# Editing a minibinder against a GntR family regulator

The surface this binder covers is mostly helical, with a short stretch of strand and loop to one side, and it mixes aliphatic and aromatic side chains with charged ones. It belongs to a GntR family transcriptional regulator from Actinomycetes, and the sequence here may be just one domain of that protein.

Target: MNRIDTPSAEVAVHLREQIVMGRIAPETYLRLEPIAHEFSLSVTPVREALFQLAAEGFVRFLPRRGFLVLPLTDEDIRDVYEVQAFIAGELAARATLALSRKDVARLQQEQERLEEALAAGRPSDVDGHNHEFHRQINRAAGSERLAAMLRTSTLFAPRQFFSRIEGWSEASATEHHDILQAYHDGDAEAARQAMWAHIIHAGELLAQHRGAPHD

Starting binder: RRRSEFDRLKRLYKIMKNRLKRFLENYKAFRDDGDDDDDPFSPNGLSFFLFFLLEFLAFFEEELRRAAAR

Co-folded model of the target and the binder:
Amino acid sequence: MNRIDTPSAEVAVHLREQIVMGRIAPETYLRLEPIAHEFSLSVTPVREALFQLAAEGFVRFLPRRGFLVLPLTDEDIRDVYEVQAFIAGELAARATLALSRKDVARLQQEQERLEEALAAGRPSDVDGHNHEFHRQINRAAGSERLAAMLRTSTLFAPRQFFSRIEGWSEASATEHHDILQAYHDGDAEAARQAMWAHIIHAGELLAQHRGAPHD
Amino acid sequence: RRRSEFDRLKRLYKIMKNRLKRFLENYKAFRDDGDDDDDPFSPNGLSFFLFFLLEFLAFFEEELRRAAAR
């Protein structure tokens, strides 16, 4: 069996996405057996996933009652994205000094593949190319401390489903060019601002998506 | 501006502090359920997650001190 994803990790990712997207209402109690049935799993990996979500602050374990989905407001979403934007901006600025011409060419290629996937209507590929674009920048920045902090912040506001959010794929296709231009210009402050604005915009789009009627 | 930057850092610090508070409240609620033999939270996993939340707090507290000193 491949050990890339465990059953509990798959359940946690799915439920976290549903909570962040607003598809599971706050004050909903999550029960082990219905979730286990939905995933065709035993209750053990489901229990593990729910405790992970509790540690992350998405649910609260209430003895004898189960796991209560905590409120996650549009303001909470924007707040978490402000943290991400600050850290990602700093990494983007630092990456300017470390990215060679070959590195920038690789980023350009990743962006081209993202745009091809968008034109082809392949949202999972858009998400993958977006992830790789940011990963290369964050890695080039050379700060494991900031990179680890950013990775941890994405546990509280994951970005792996953004191709499903109206406007995001198009915004990424446009706003990544601002970041690439900053690297072509060797302008660290432009890179910081472009990345910061890009992540702030992601948070606004997610908040707007959640604010739309789901009931 | 310098005041706007200071206000943004204070906001970021508050965000991370609230996340730590939620983590500790959830951990306490789990522990108060009282089943030591069947703890689904791995101590290693919890220590890792708590450590990173504390690093966020330390980082932003330091940035706040720097901003206030200007």

The binder has 70 residues and forms two helices joined by a loop. All structures and effects below come from computation, with nothing measured in the lab. Each step edits the current lead, meaning the best design so far, and is compared with it. We begin with the starting binder, which has no reliable modelled placement on the target.

## Step 1: R8F and F49M

R8F in helix 1 and F49M in helix 2 together reduce predicted binding. One trades a charge for an aromatic ring, and the other trades a ring for a flexible chain. Neither version docks convincingly, so contacts cannot explain the difference. Both edits are dropped.

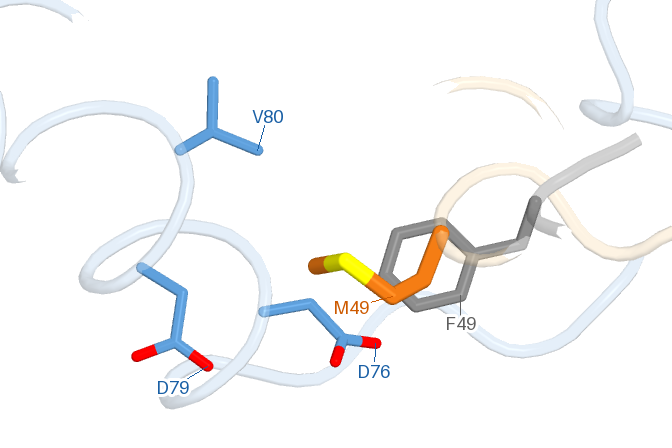
F49M near target Asp76, Asp79 and Val80, with the old binder laid onto the new pose; close-ups show the old side chain in gray, the new one in orange and target residues in blue. In every panel, a dashed line is a polar contact in that particular model; only those that persist from model to model count as bonds in the text.

## Step 2: R22P and F60Y

With R22P in helix 1 and F60Y in helix 2, predicted binding is reduced. Proline lacks the backbone NH that a helix needs, which makes it a plausible culprit. However, the placement is still uncertain and the added tyrosine hydroxyl is not tested alone. The starting binder remains the current lead.

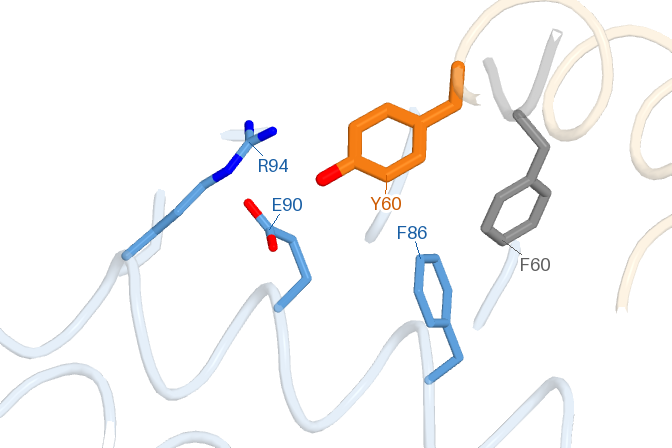
F60Y with target Phe86, Glu90 and Arg94, the old binder overlaid on the new pose.

## Step 3: E25S

E25S reduces predicted binding. Serine removes a charge from helix 1 and is less suited to helices than glutamate, though without a trustworthy pose that explanation is only a guess. Glu25 stays.

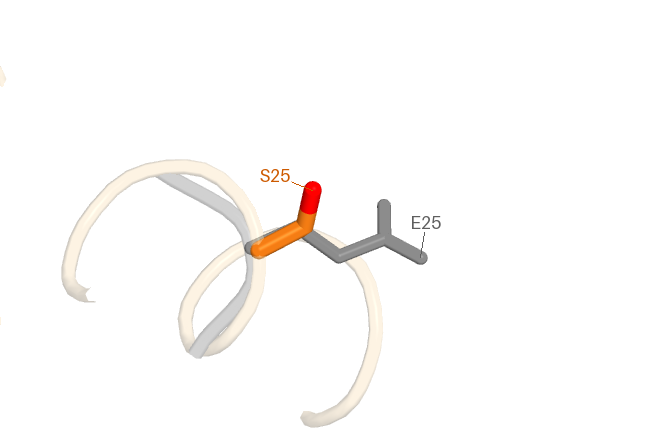
E25S, with the old binder overlaid on the new pose and no target residue near enough to draw.

## Step 4: R8Q and F49H

R8Q and F49H bring a large improvement in predicted binding. The binder now settles into a defined position, with its Gln8 against target Phe86 and its His49 against target Glu56. Histidine keeps a flat ring but adds polarity, which may suit an acidic neighbor better than phenylalanine or methionine does. The credit belongs to the pair, and this design becomes the current lead.

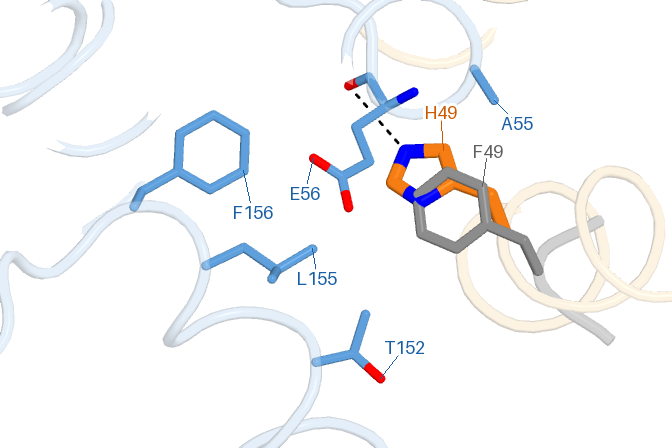
F49H among target Ala55, Glu56, Thr152, Leu155 and Phe156.

## Step 5: R22K and P40I

Predicted binding is essentially unchanged by R22K and P40I. The binder's Arg22 forms a salt bridge with target Asp76, which lysine only grazes. In the loop, Ile40 gives up proline's contact with target Phe51, and binder Phe41 leaves target Ala54 and Ala55. These contacts seem dispensable here, but with nothing gained, the edits are not kept.

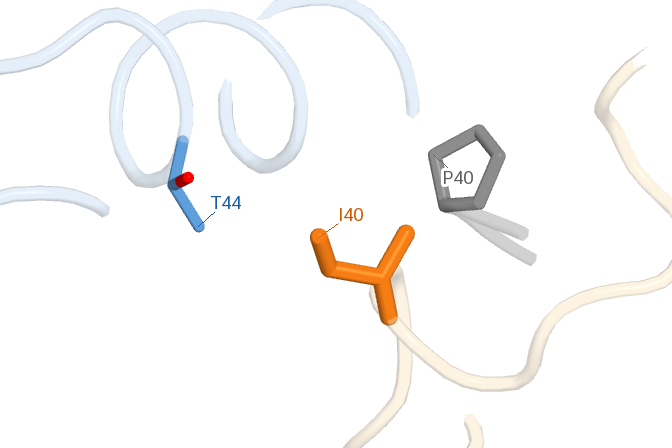
P40I near target Thr44, the old binder overlaid on the new pose.

## Step 6: R19F and L50K

R19F with L50K leaves predicted binding about where it was. In helix 1, Arg19 lies against target Val80 and Phe156, while the replacement ring keeps Val80 and shifts toward Asp76 and Asp79. One large side chain apparently can stand in for another. Binder position 50, in helix 2, has no consistent contact either way. The current lead stands.

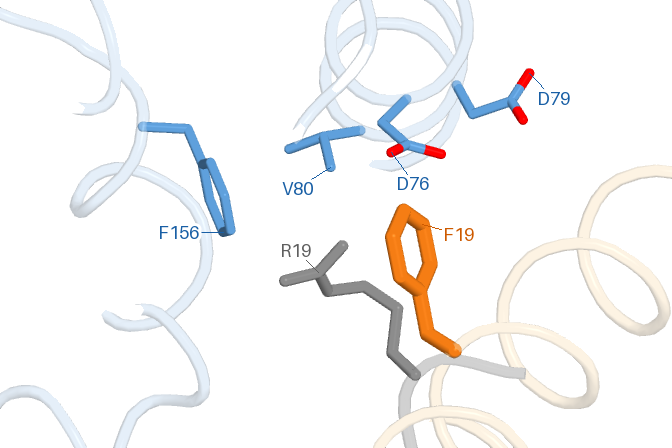
R19F beside target Asp76, Asp79, Val80 and Phe156.

## Step 7: E62F

E62F makes no real difference to predicted binding. It removes a salt bridge between helix 2 and target Arg145, the new ring finds no lasting partner, and binder Phe59 also loses touch with Arg145. The bridge probably adds little, perhaps because binder Glu55 pairs with the same arginine in the current lead. The edit is set aside.

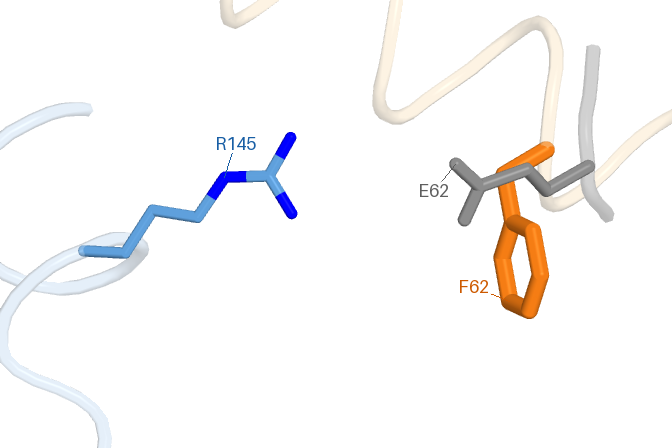
E62F next to target Arg145.

## Step 8: Q8I and E55R

Predicted binding is greatly reduced by Q8I and E55R, and the defined pose disappears. Previously, binder Gln8 meets target Phe86 and binder Glu55 pairs with target Arg145. Arginine at 55 would replace that attraction with repulsion, although the branched isoleucine could also be responsible. Both are discarded.

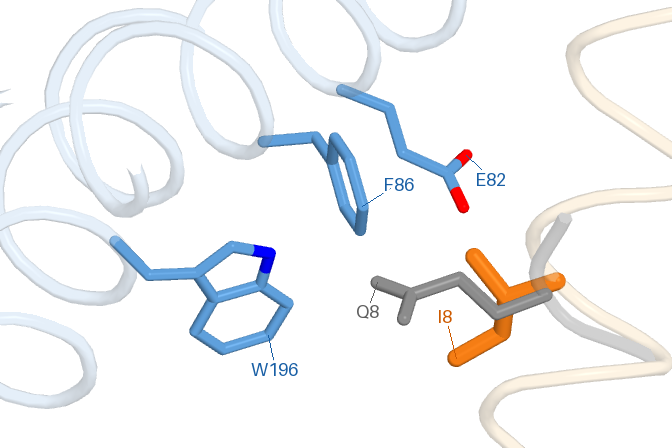
Q8I with target Glu82, Phe86 and Trp196, the variant overlaid on the earlier pose.

## Step 9: Q8I and I15N

Pairing Q8I with I15N also sharply reduces predicted binding. The binder's Ile15 rests against target Asp79 and Val83, and after the edits no dependable placement remains. Asparagine offers less nonpolar surface to the valine and is a poor helix former. Since Q8I appears here and in step 8, it could account for either loss. Neither edit goes forward.

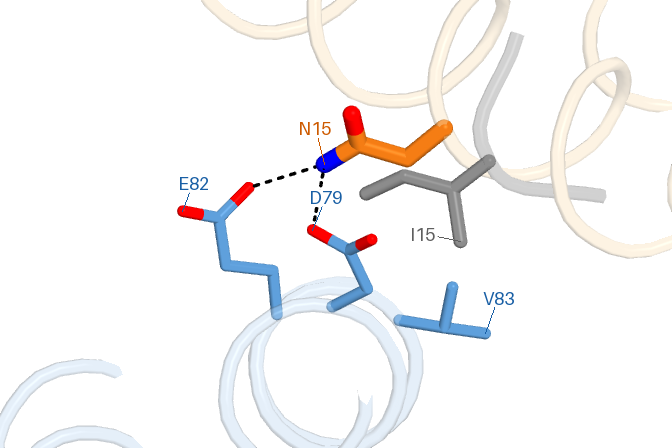
I15N facing target Asp79, Glu82 and Val83.

## Step 10: F23I

F23I alone causes a large reduction in predicted binding. Both side chains touch target Ala55 from helix 1, and the only contact lost is between binder Phe41 and target Ala54. That contact also vanishes harmlessly in step 5, so the contacts do not explain this drop. The ring may help hold the binder's own fold together. Phe23 is retained.

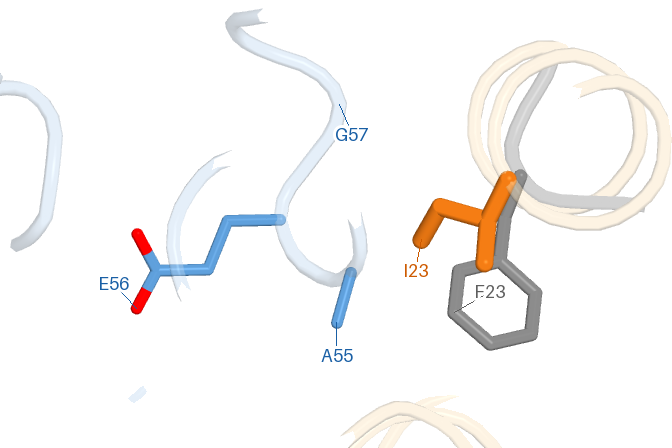
F23I by target Ala55, Glu56 and Gly57.

## Step 11: R19L

With R19L, predicted binding is reduced. Leucine loses arginine's contact with target Val80 and only brushes Phe156, and a new contact between binder Phe56 and target Ser153 does not compensate. Alongside the tolerated phenylalanine in step 6, this suggests that reach matters more than charge at binder position 19. Arginine stays.

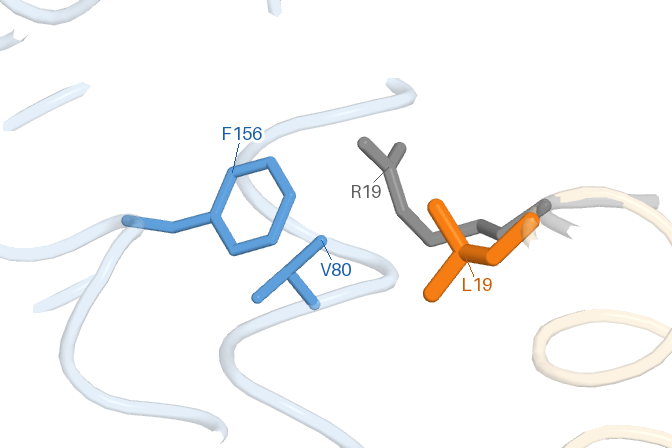
R19L with target Val80 and Phe156.

## Step 12: F59I

F59I reduces predicted binding. From helix 2, Phe59 spans target Phe86, Arg145, Leu146 and Met149, whereas isoleucine reaches only Leu146 and Met149. Binder Gln8 and Arg19 also lose packing, while binder Asn26 and Glu55 gain some. The broad ring likely fills this mostly nonpolar patch better than a short, branched chain, and it is kept.

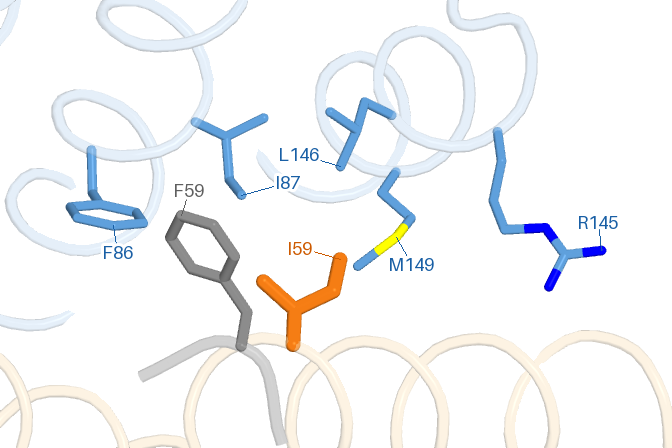
F59I amid target Phe86, Ile87, Arg145, Leu146 and Met149.

## Step 13: F48E

Predicted binding is improved by F48E. Neither side chain at this helix 2 position holds a stable contact with the target, and binder Asp33 even loses touch with target Pro63, so the contacts offer no explanation. Replacing an unused hydrophobic ring with a soluble, helix-friendly residue may favor the bound arrangement. This variant is now the current lead.

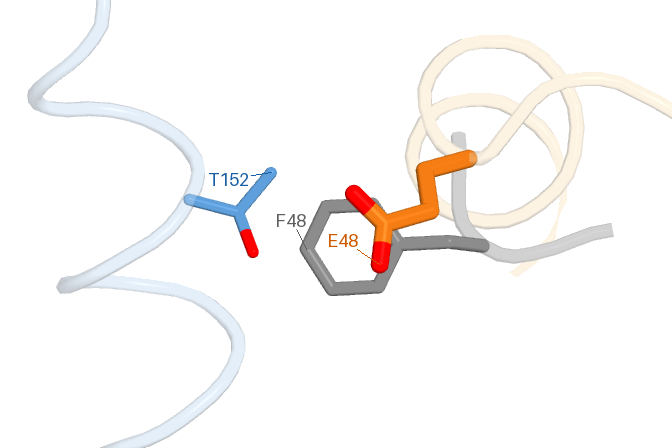
F48E near target Thr152.

## Step 14: M16L and E62R

Together, M16L and E62R strongly reduce predicted binding. Leu16 keeps only a trace of methionine's contact with target Val83, and Arg62 cannot form glutamate's salt bridge with target Arg145. Binder Ile15 leaves Val83, binder Arg22 leaves target Asp76 and binder Phe59 leaves Arg145, despite new hydrogen bonds from binder Arg19 and Asn26 to the target backbone.

Simply losing the Glu62 bridge is tolerated in step 7, so poorer packing around Val83 or repulsion between the arginines is a likelier cause. Both edits are dropped.

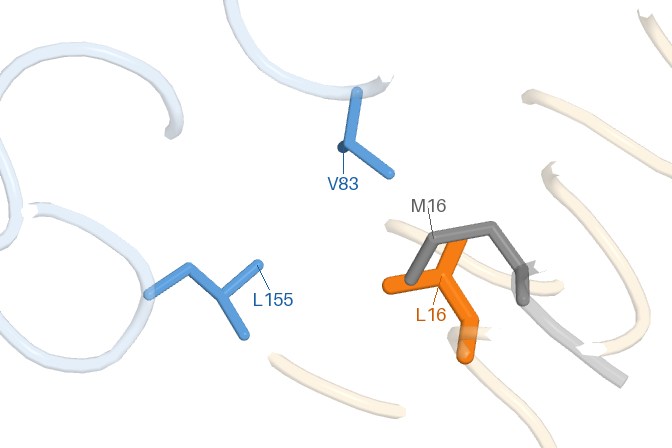
M16L with target Val83 and Leu155.

## Step 15: L12R

L12R produces a steep reduction in predicted binding, leaving no credible pose. In helix 1, Leu12 nestles against target Glu82, Val83 and Phe86. The nearby glutamate might seem to invite an arginine, but the site is largely nonpolar and probably cannot accommodate a long, charged side chain. Leucine remains.

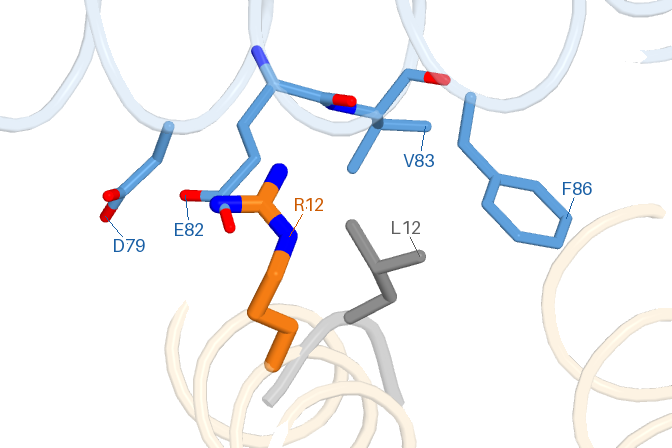
L12R with target Asp79, Glu82, Val83 and Phe86, the variant overlaid on the earlier pose.

## Step 16: F56Y and E62D

After F56Y and E62D, predicted binding is effectively unchanged. Binder Tyr56 preserves phenylalanine's contacts with target Val83 and Met149, trades Ser153 for Ile87, and hydrogen bonds to the Met149 backbone. The shorter Asp62 no longer bridges to target Arg145, while binder Asn26, Phe30 and Asp33 gain contacts. There appears to be room for a hydroxyl at 56, but the pair offers no net benefit and is not adopted.

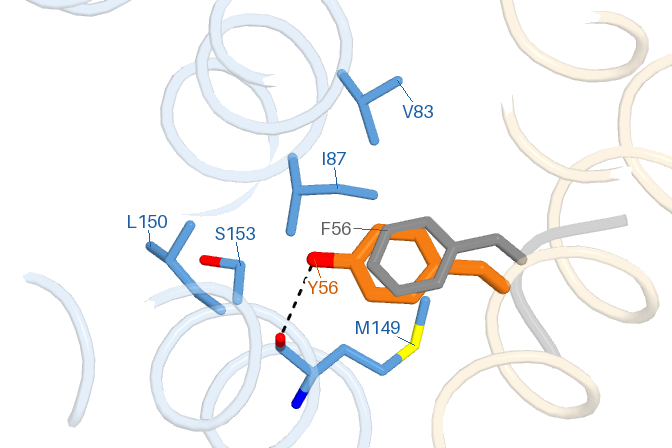
F56Y among target Val83, Ile87, Met149, Leu150 and Ser153.

## Step 17: A29Y and G45Q

A29Y and G45Q improve predicted binding. Neither original residue engages the target consistently. Now binder Tyr29, in helix 1, lies against Arg60 and Leu62 on the target's strand, and binder Gln45, in helix 2, touches target Gln52 and hydrogen bonds to the backbone of target Glu48.

Binder Arg19 also gains a backbone hydrogen bond to target Glu56, and binder Asn26 to target Ala54 and Val59, while binder Pro40 leaves target Phe51. The larger side chains seem to extend the interface, though their separate contributions are unknown. Both enter the current lead.

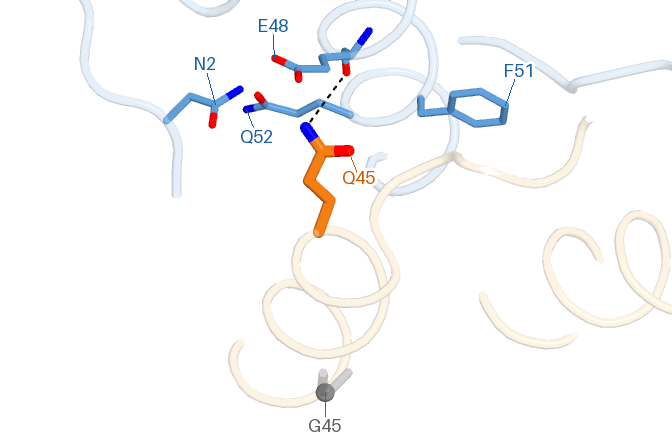
G45Q with target Asn2, Glu48, Phe51 and Gln52, the old binder overlaid on the new pose.

## Step 18: R11K and E48V

Predicted binding is reduced with R11K and E48V. The binder's Arg11 uses its broad guanidinium group to bridge target Asp79 and Glu82, while lysine holds only Glu82. Val48 stays off the target but restores a hydrophobic side chain where step 13 removed one, so either edit could contribute. Binder Phe52 gains target Ala148 and Met149, but binder Arg19 loses its backbone hydrogen bond and binder Gln45 leaves target Gln52. Neither edit is kept.

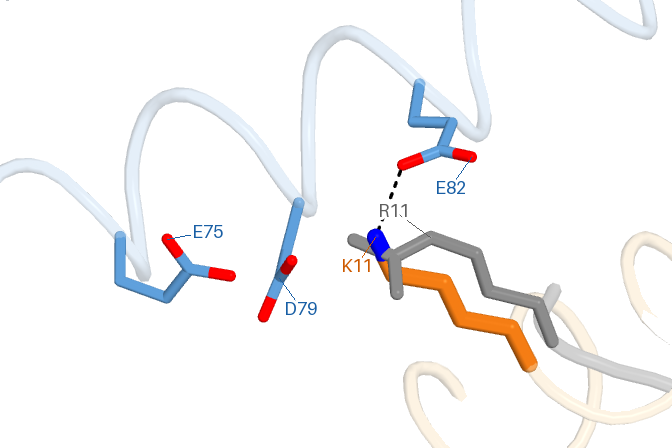
R11K near target Glu75, Asp79 and Glu82.

## The resulting design

The best design comes from step 17 and carries R8Q, A29Y, G45Q, F48E and F49H. Its predicted binding is greatly improved over the start, and its interface is modelled with confidence.

Final binder: RRRSEFDQLKRLYKIMKNRLKRFLENYKYFRDDGDDDDDPFSPNQLSEHLFFLLEFLAFFEEELRRAAAR

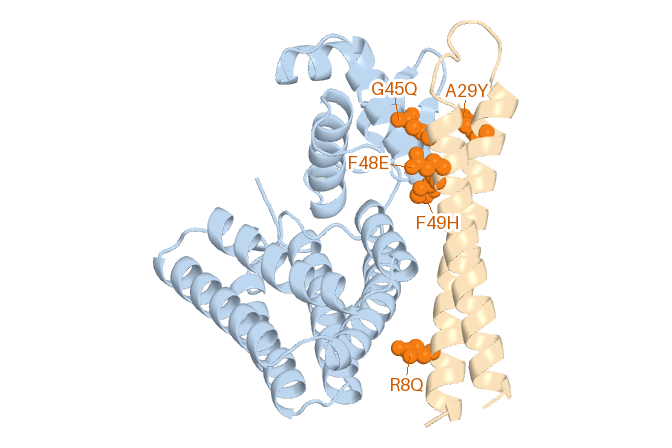
The final complex, with the target in pale blue, the binder in pale orange and side chains that differ from the start as orange spheres.

## What this target wants from a binder

The predictions favor nonpolar coverage of target Val83, Phe86, Leu146 and Met149. Binder Leu12, Ile15 and Met16 supply it from helix 1, and Phe56, Phe59 and Phe60 from helix 2. Single edits support leucine at 12 and an aromatic ring at 59, as well as phenylalanine at 23 and a long side chain at 19.

Around that core, the models favor complementary charges, with binder Arg11 facing target Asp79 and Glu82 and binder Glu55 facing target Arg145, although neither is tested alone. The salt bridges from binder positions 22 and 62 look less important. Gln8 with His49 establishes the modelled pose, Tyr29 with Gln45 widens the interface, and glutamate is preferred at binder position 48.

The predictions argue against a charge at binder position 12 and against shorter aliphatic replacements at 19, 23 or 59. On evidence from paired edits only, they also discourage isoleucine at 8, a hydrophobic replacement for binder Glu48, and positive charges facing target Arg145.